How can a small helical protein grip a surface that mixes greasy side chains with acidic groups and exposed backbone? Covering the nonpolar parts is favorable, but any polar group cut off from water needs a new partner. That is the problem posed by this site on the Immunity MXAN-0049 protein domain-containing protein from a Gammaproteobacteria bacterium.

The target sequence: MQKEKIDEKDRCWRQIKGCFMFWIWMTEPQSEADDRIYSKPDVVSKYDLDFDSGCKQPIKEIPTIEIHISEDQSQNLLTDNLIAPGITGIVINRKIRSILQENNVSNIEYYNSILIDEIMGKKETDYKIGNIIGLIRCVDFEKSELVIDDHDGSIQFIDKLVLKYDLLKDIKLPIFRLGEFSQIILVHNAIKNELESANVSGINFYKPEEFVL

The starting minibinder, 93 residues long: MSKKEKRKEFYKHVRVKIHQLVFFLNKGDFDKLLEEMAHLIDELSKEPEWSEEIVEELKEMLKEFKANGYSKVFKLKEKLEELIKKVEEKEKE

Folding the sequences together gives this model.
Amino acid sequence: MQKEKIDEKDRCWRQIKGCFMFWIWMTEPQSEADDRIYSKPDVVSKYDLDFDSGCKQPIKEIPTIEIHISEDQSQNLLTDNLIAPGITGIVINRKIRSILQENNVSNIEYYNSILIDEIMGKKETDYKIGNIIGLIRCVDFEKSELVIDDHDGSIQFIDKLVLKYDLLKDIKLPIFRLGEFSQIILVHNAIKNELESANVSGINFYKPEEFVL
Amino acid sequence: MSKKEKRKEFYKHVRVKIHQLVFFLNKGDFDKLLEEMAHLIDELSKEPEWSEEIVEELKEMLKEFKANGYSKVFKLKEKLEELIKKVEEKEKE
């Protein structure tokens, strides 16, 4: 049963009307109760870790990353996608990881983390840091409404993001970083729908064409 | 360009810059957020006819965010989004 579901979903990503639609995955709070502590773990600083580049981490032996919850946010609720802005990757619990695994998402490197709430004396080990591997340059510069730095060609801001959907229909990565602006995470419509159906918290999904940077 | 058209372009620029602040806030890039917020305040202070209220709100937000040790992310996000709505209304006038 698990094998047949994965095969059907894989075919759906490529063949169904939604195959070409990708959504921007934004880690953000929806309420004050969801707000989390900015936490820059010592390991991230010491090893200069970057989980936001779309590339494999070159350092092979990374200790478990400790995420300390500050005193004034100790009572906030944990979200499934944890709002941990000092970490450049995604920080996701087993609920999200299980959905990604069921959809045969194989391009995420996971790193162990421990959430430490010293006020409540609690540790949480359910979260892992995800480094999404894959940069895809798929901005349609003719149809997008952008301001480009004339000097280096980088995107300065986005008023309307239009993707090269003809190119994306052949892409086999269901989640990836935008090659022209790697801070933007794109996720296939089928996975976005499953995350929403599971009531996953800590993520807002935006249509690229409605996203303003 | 007419004064009305210049005013509309000014508020469009402000709206886009505030969206960028929200993006950096959500990504947790507080160094970039603070840098860009300070740059925006400075830029808008040079155009006081259209920006005086916006500049005052941005300065207050920055002061409060710093005073809370950069921990009130959702509160700052809400205030920036409210400011975006105010700027959108001015853009349409």

Every structure and outcome here is a computed prediction, not a laboratory measurement. Each step mutates the best binder so far, called the reference, and is compared with it.

## Step 1: position 20

What does Q to Y at position 20, in helix 1, do? Predicted binding stays about the same. Glutamine packs against target F157 and hydrogen-bonds to the Q156 backbone, whereas tyrosine rests on target L213, apparently an even trade. The starting design remains the reference.

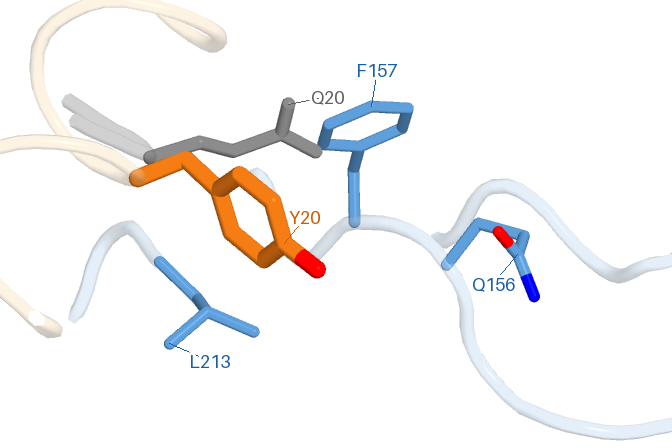
Q to Y at position 20, with the old side chain gray, the new one orange and target Q156, F157 and L213 blue. Only one of the repeated predictions is pictured each time, with dashes for its possible hydrogen bonds; a bond that most other predictions lack is treated as absent in the text.

## Step 2: position 12

How does K to P at position 12, in helix 1, fare? The predicted effect is neutral, and lysine stays. It only grazes target D159, so proline, which has no lasting contact, probably gives up little.

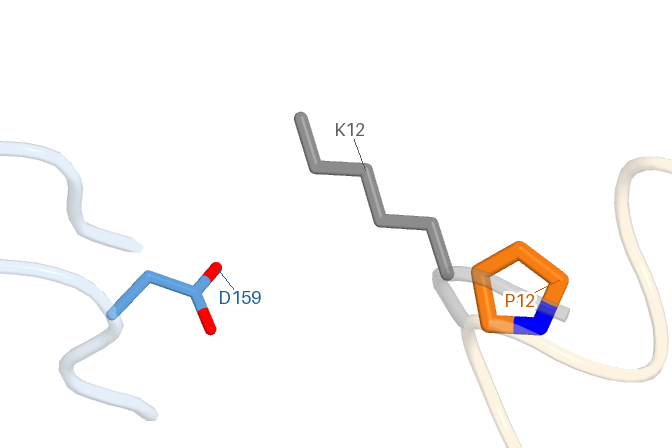
K to P at position 12, beside target D159.

## Step 3: position 74

What follows from F to Y at position 74, in helix 4? Expected binding is essentially unchanged, so phenylalanine is retained. Both rings lie along target P29 through E32, with a backbone hydrogen bond to D35. Tyrosine adds a hydrogen bond to the target's Q30 backbone, without evident benefit.

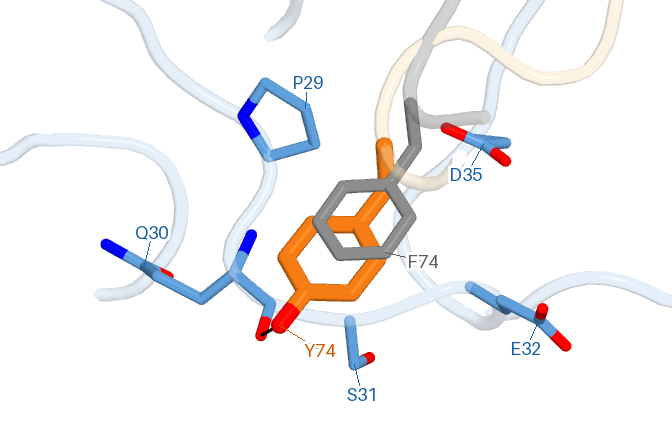
F to Y at position 74, with target P29 through E32 and D35.

## Step 4: positions 28, 72 and 74

What happens with G to S at position 28 and K to V at position 72, both in loops, plus F to H at position 74? The combination is predicted to weaken binding and is dropped. In the reference, G28 brushes target P85, K72 brushes target D35 and D72, and F74 covers target P29 through E32. The mutant cannot be placed reliably, so its contacts cannot identify a culprit.

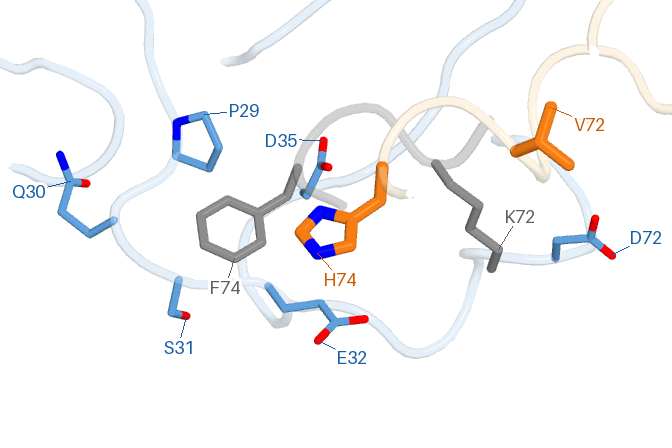
F to H at position 74 and K to V at position 72, with target P29 through E32, D35 and D72.

## Step 5: position 12

Does K to R at position 12 make a difference? The predicted effect is negligible, and the reference stands. Arginine turns a glancing contact with target D159 into a salt bridge, but exposed charge pairs compete with water, which may limit the return.

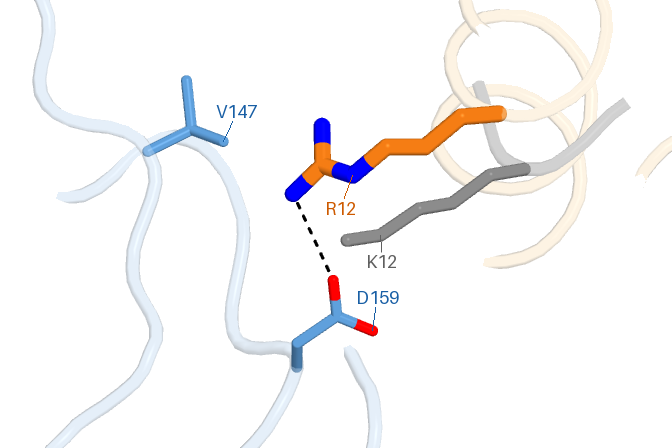
K to R at position 12, near target V147 and D159.

## Step 6: position 72

And K to R at position 72? This variant is expected to bind about equally well and is not adopted. Arginine keeps the positive charge and settles against target D35, which lysine only skims, but the closer contact seems to add little.

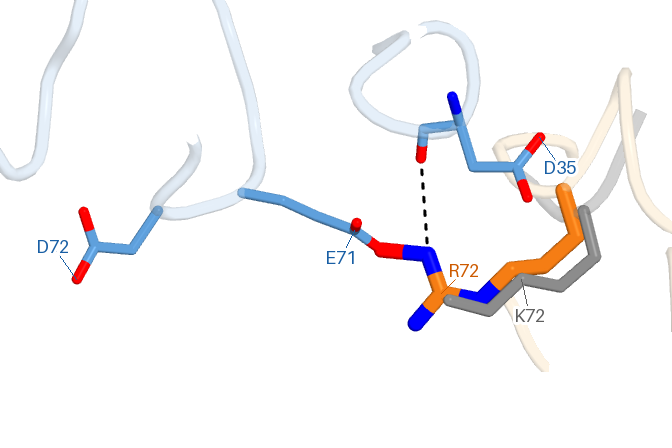
K to R at position 72, near target D35, E71 and D72.

## Step 7: position 28

How does the complex respond to G to M at position 28? The mutation is predicted to destabilize it greatly, so glycine stays. Glycine lightly touches target P85, while the methionine variant has no dependable placement. The loop may need glycine's small size or backbone freedom, which would also fit step 4.

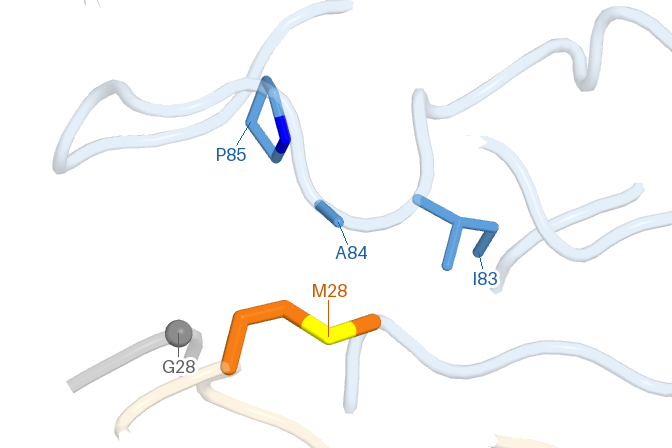
G to M at position 28, beside target I83, A84 and P85.

## Step 8: positions 26, 30 and 73

What comes of N to K at position 26, F to L at position 30 and V to K at position 73, in helices 1, 2 and 4 respectively? The predicted effect is negative, and none is kept. In the reference, N26 lies against target M26 and hydrogen-bonds to E28, F30 meets target Y38, and the V73 backbone bonds to target D35. How the mutant would sit is uncertain, leaving the cause unresolved.

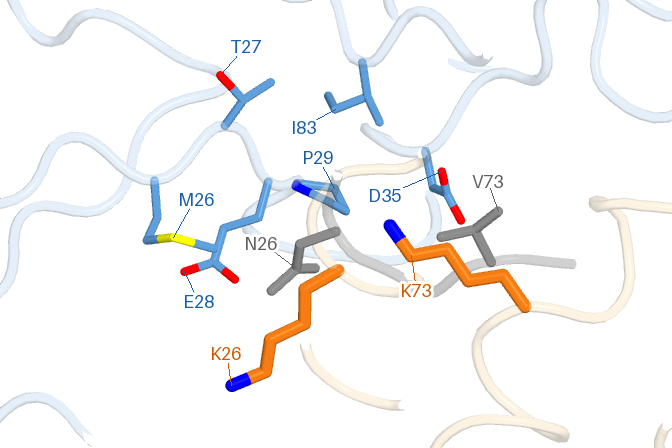
N to K at position 26 and V to K at position 73, with target M26, E28, P29 and D35.

## Step 9: position 16

What does V to H at position 16, in helix 1, change? It is predicted to strengthen binding greatly, and this design becomes the reference. Valine packs only against target F157. Histidine keeps that contact and also reaches target D159, packing against it and forming a hydrogen bond. A flat, polar ring plausibly suits a spot where an aromatic side chain adjoins an acid.

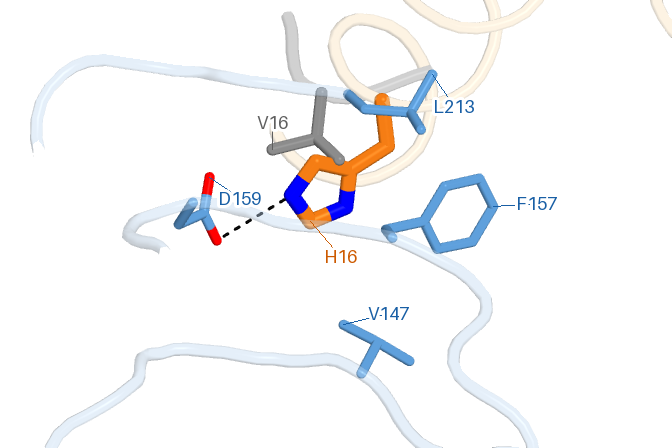
V to H at position 16, with target V147, F157, D159 and L213.

## Step 10: position 23

What about F to V at position 23, further along helix 1? The result is expected to be a much weaker binder and is discarded. Phenylalanine nestles among target M26, F181, Q183 and L213, while valine reaches only L213, probably leaving this largely nonpolar patch underfilled. Other contacts shift too, and binder K27 loses a salt bridge to target D52.

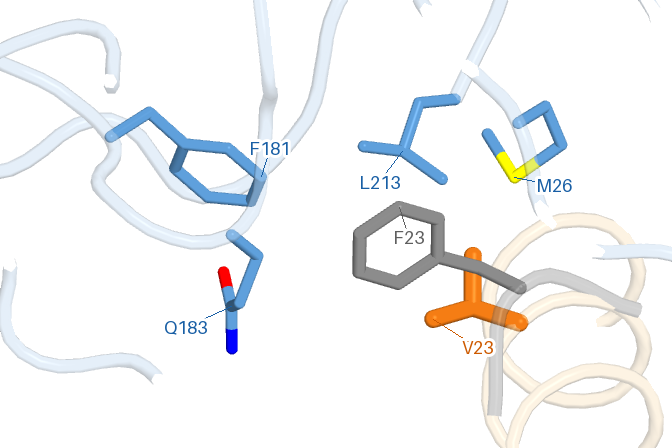
F to V at position 23, among target M26, F181, Q183 and L213.

## Step 11: position 74

With binder H16 present, how does F to Y at position 74 behave? Predicted binding again hardly moves, and phenylalanine stays. Either residue covers target P29 through E32 and keeps the backbone bond to D35, so the hydroxyl appears dispensable.

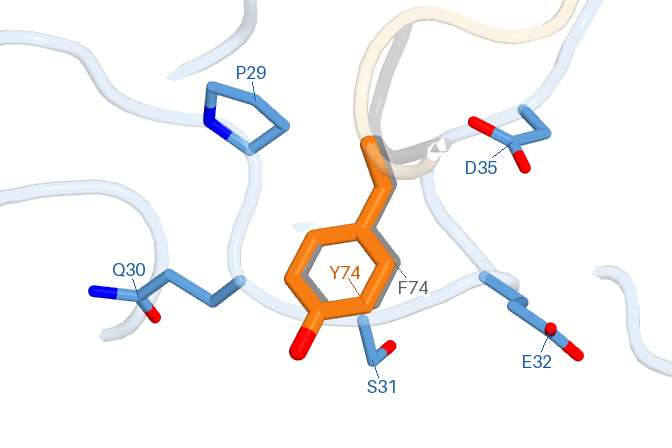
F to Y at position 74, against target P29 through E32 and D35.

## Step 12: positions 16, 20 and 71

What results from H to F at position 16, Q to H at position 20 and S to Y at loop position 71? The net predicted effect is neutral, so the reference holds. F16 loses the hydrogen bond to target D159 but packs against F157, D159 and V212. H20 keeps target F157 while adding L213 and a bond to the Q156 backbone. Y71 extends serine's contact with target Y38 to D35 and I37. Either a ring at position 16 is enough, or the other mutations offset a loss.

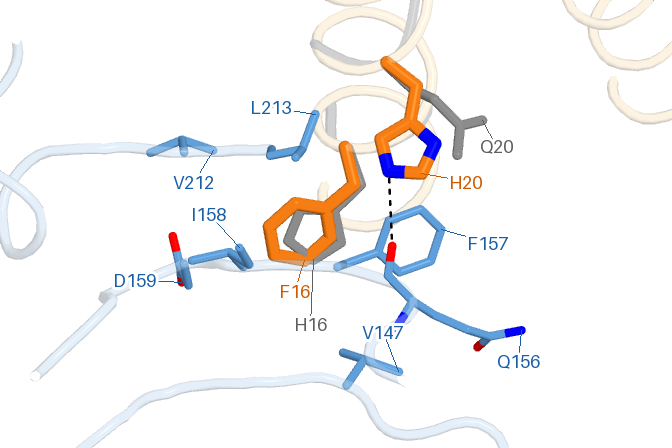
H to F at position 16 and Q to H at position 20, with target Q156, F157, D159, V212 and L213.

## Step 13: positions 31, 72 and 75

How do D to Y at position 31 in helix 2, K to N at position 72 and K to N at position 75 in helix 4 fare together? They are predicted to destabilize the complex and are set aside. Position 31 loses its faint contact with target K40, position 72 loosens against target D35, and position 75 still only skims D35. Removing positive charges near that acid may matter, though no mutation is isolated.

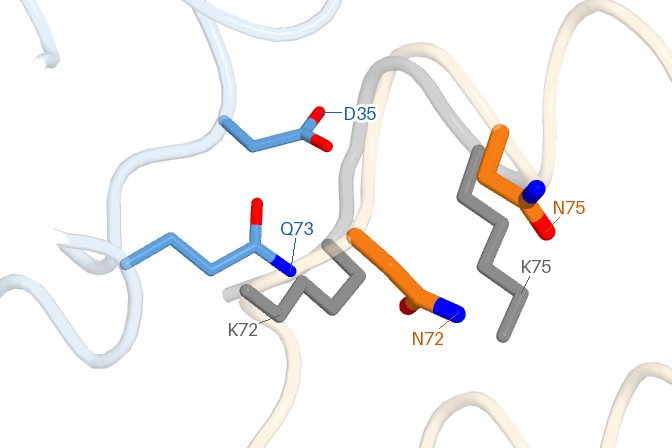
K to N at positions 72 and 75, near target D35 and Q73.

## Step 14: positions 12, 13 and 69

What happens with K to R at position 12, H to Y at position 13 in helix 1 and G to N at loop position 69? The predicted effect is positive, and all three enter the reference. The old residues make only marginal contacts. Now R12 forms a salt bridge with target D159, Y13 leans on target F157, and N69 meets target I37. Binder H16 and Q20 also gain hydrogen bonds to the target backbone at L213 and Q156. Arginine alone makes no predicted difference in step 5, and the credit here belongs to the set.

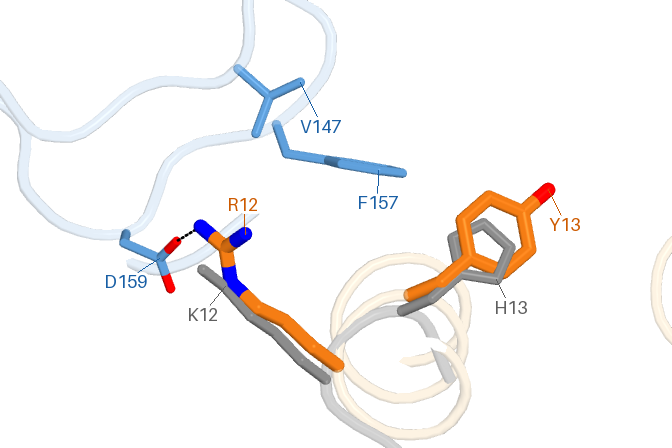
K to R at position 12 and H to Y at position 13, with target V147, F157 and D159.

## Step 15: position 17

What is the effect of K to L at position 17, in helix 1? This variant is expected to be a weaker binder, so lysine remains. Both residues lie against target F157, so that contact does not explain the loss. The mutant does bring binder E81 near target E28, and their negative charges may repel.

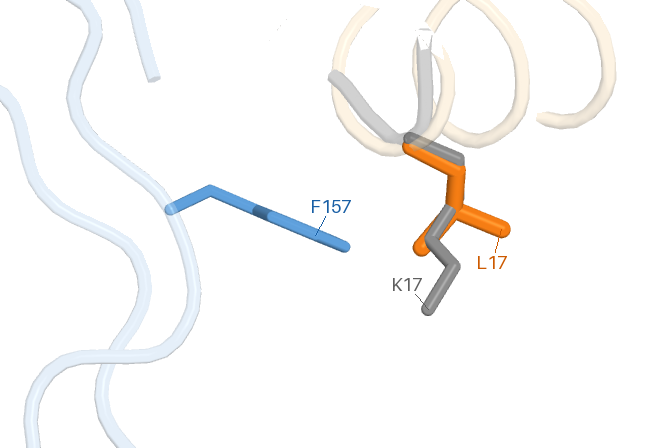
K to L at position 17, beside target F157.

## Step 16: positions 12, 16 and 69

Where do R to K at position 12, H to V at position 16 and N to G at position 69 lead? The predicted effect is strongly negative, and the reference is kept. K12 lacks the salt bridge to target D159, V16 retains only target F157, and G69 loses target I37. Contacts with target K40, R36 and D35 fade elsewhere. Step 9 suggests that losing histidine contributes, and binder Y13 evidently cannot sustain the gains alone.

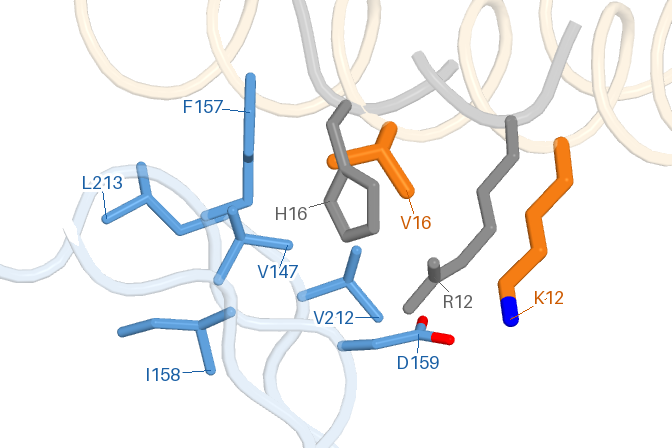
H to V at position 16 and R to K at position 12, with target F157, D159 and L213.

## Step 17: positions 12, 16 and 20

What about R to K at position 12, H to S at position 16 and Q to N at position 20? Together they are predicted to weaken binding sharply and are not carried forward. S16 still touches target F157, and N20 touches F157 and L213. However, the salt bridge and hydrogen bond to target D159 from positions 12 and 16 vanish, as do the bonds to the L213 and Q156 backbones and the same distant contacts as in step 16. Polarity without sufficient reach seems inadequate here.

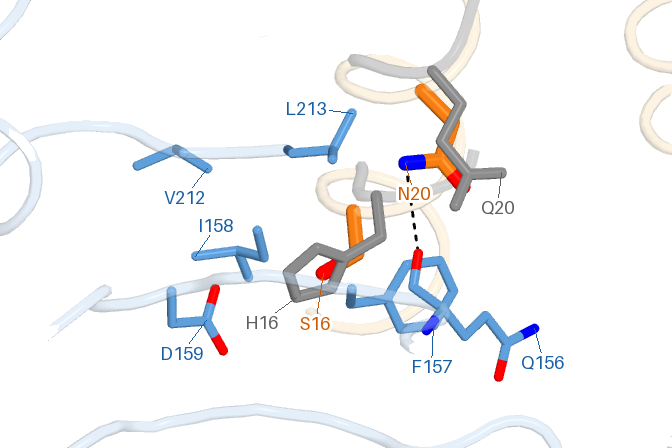
H to S at position 16 and Q to N at position 20, with target Q156, F157, D159 and L213.

## What the target wants

The best design comes from step 14 and is expected to be a much stronger binder than the start, with a confidently modelled interface. It carries K to R at position 12, H to Y at position 13, V to H at position 16 and G to N at position 69.

Its sequence: MSKKEKRKEFYRYVRHKIHQLVFFLNKGDFDKLLEEMAHLIDELSKEPEWSEEIVEELKEMLKEFKANNYSKVFKLKEKLEELIKKVEEKEKE

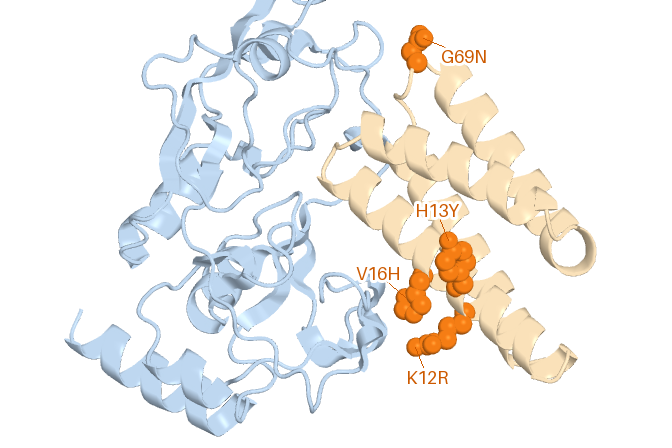
The whole complex, with the target pale blue, the binder pale orange and the side chains that differ from the start as orange spheres.

The predictions favor a helix 1 that surrounds target F157 while offering polar partners to D159 and the nearby backbone. Histidine at binder position 16 is the clearest single gain, with R12, Y13 and N69 helping as a group. They also favor a large nonpolar ring at position 23, lysine over leucine at 17, glycine at 28, and either phenylalanine or tyrosine at 74 to cover target P29 through E32.

They disfavor small side chains at binder positions 16 and 23, bulk at 28 and, less certainly, removing positive charge near target D35. An added salt bridge or hydrogen bond does not by itself ensure stronger predicted binding.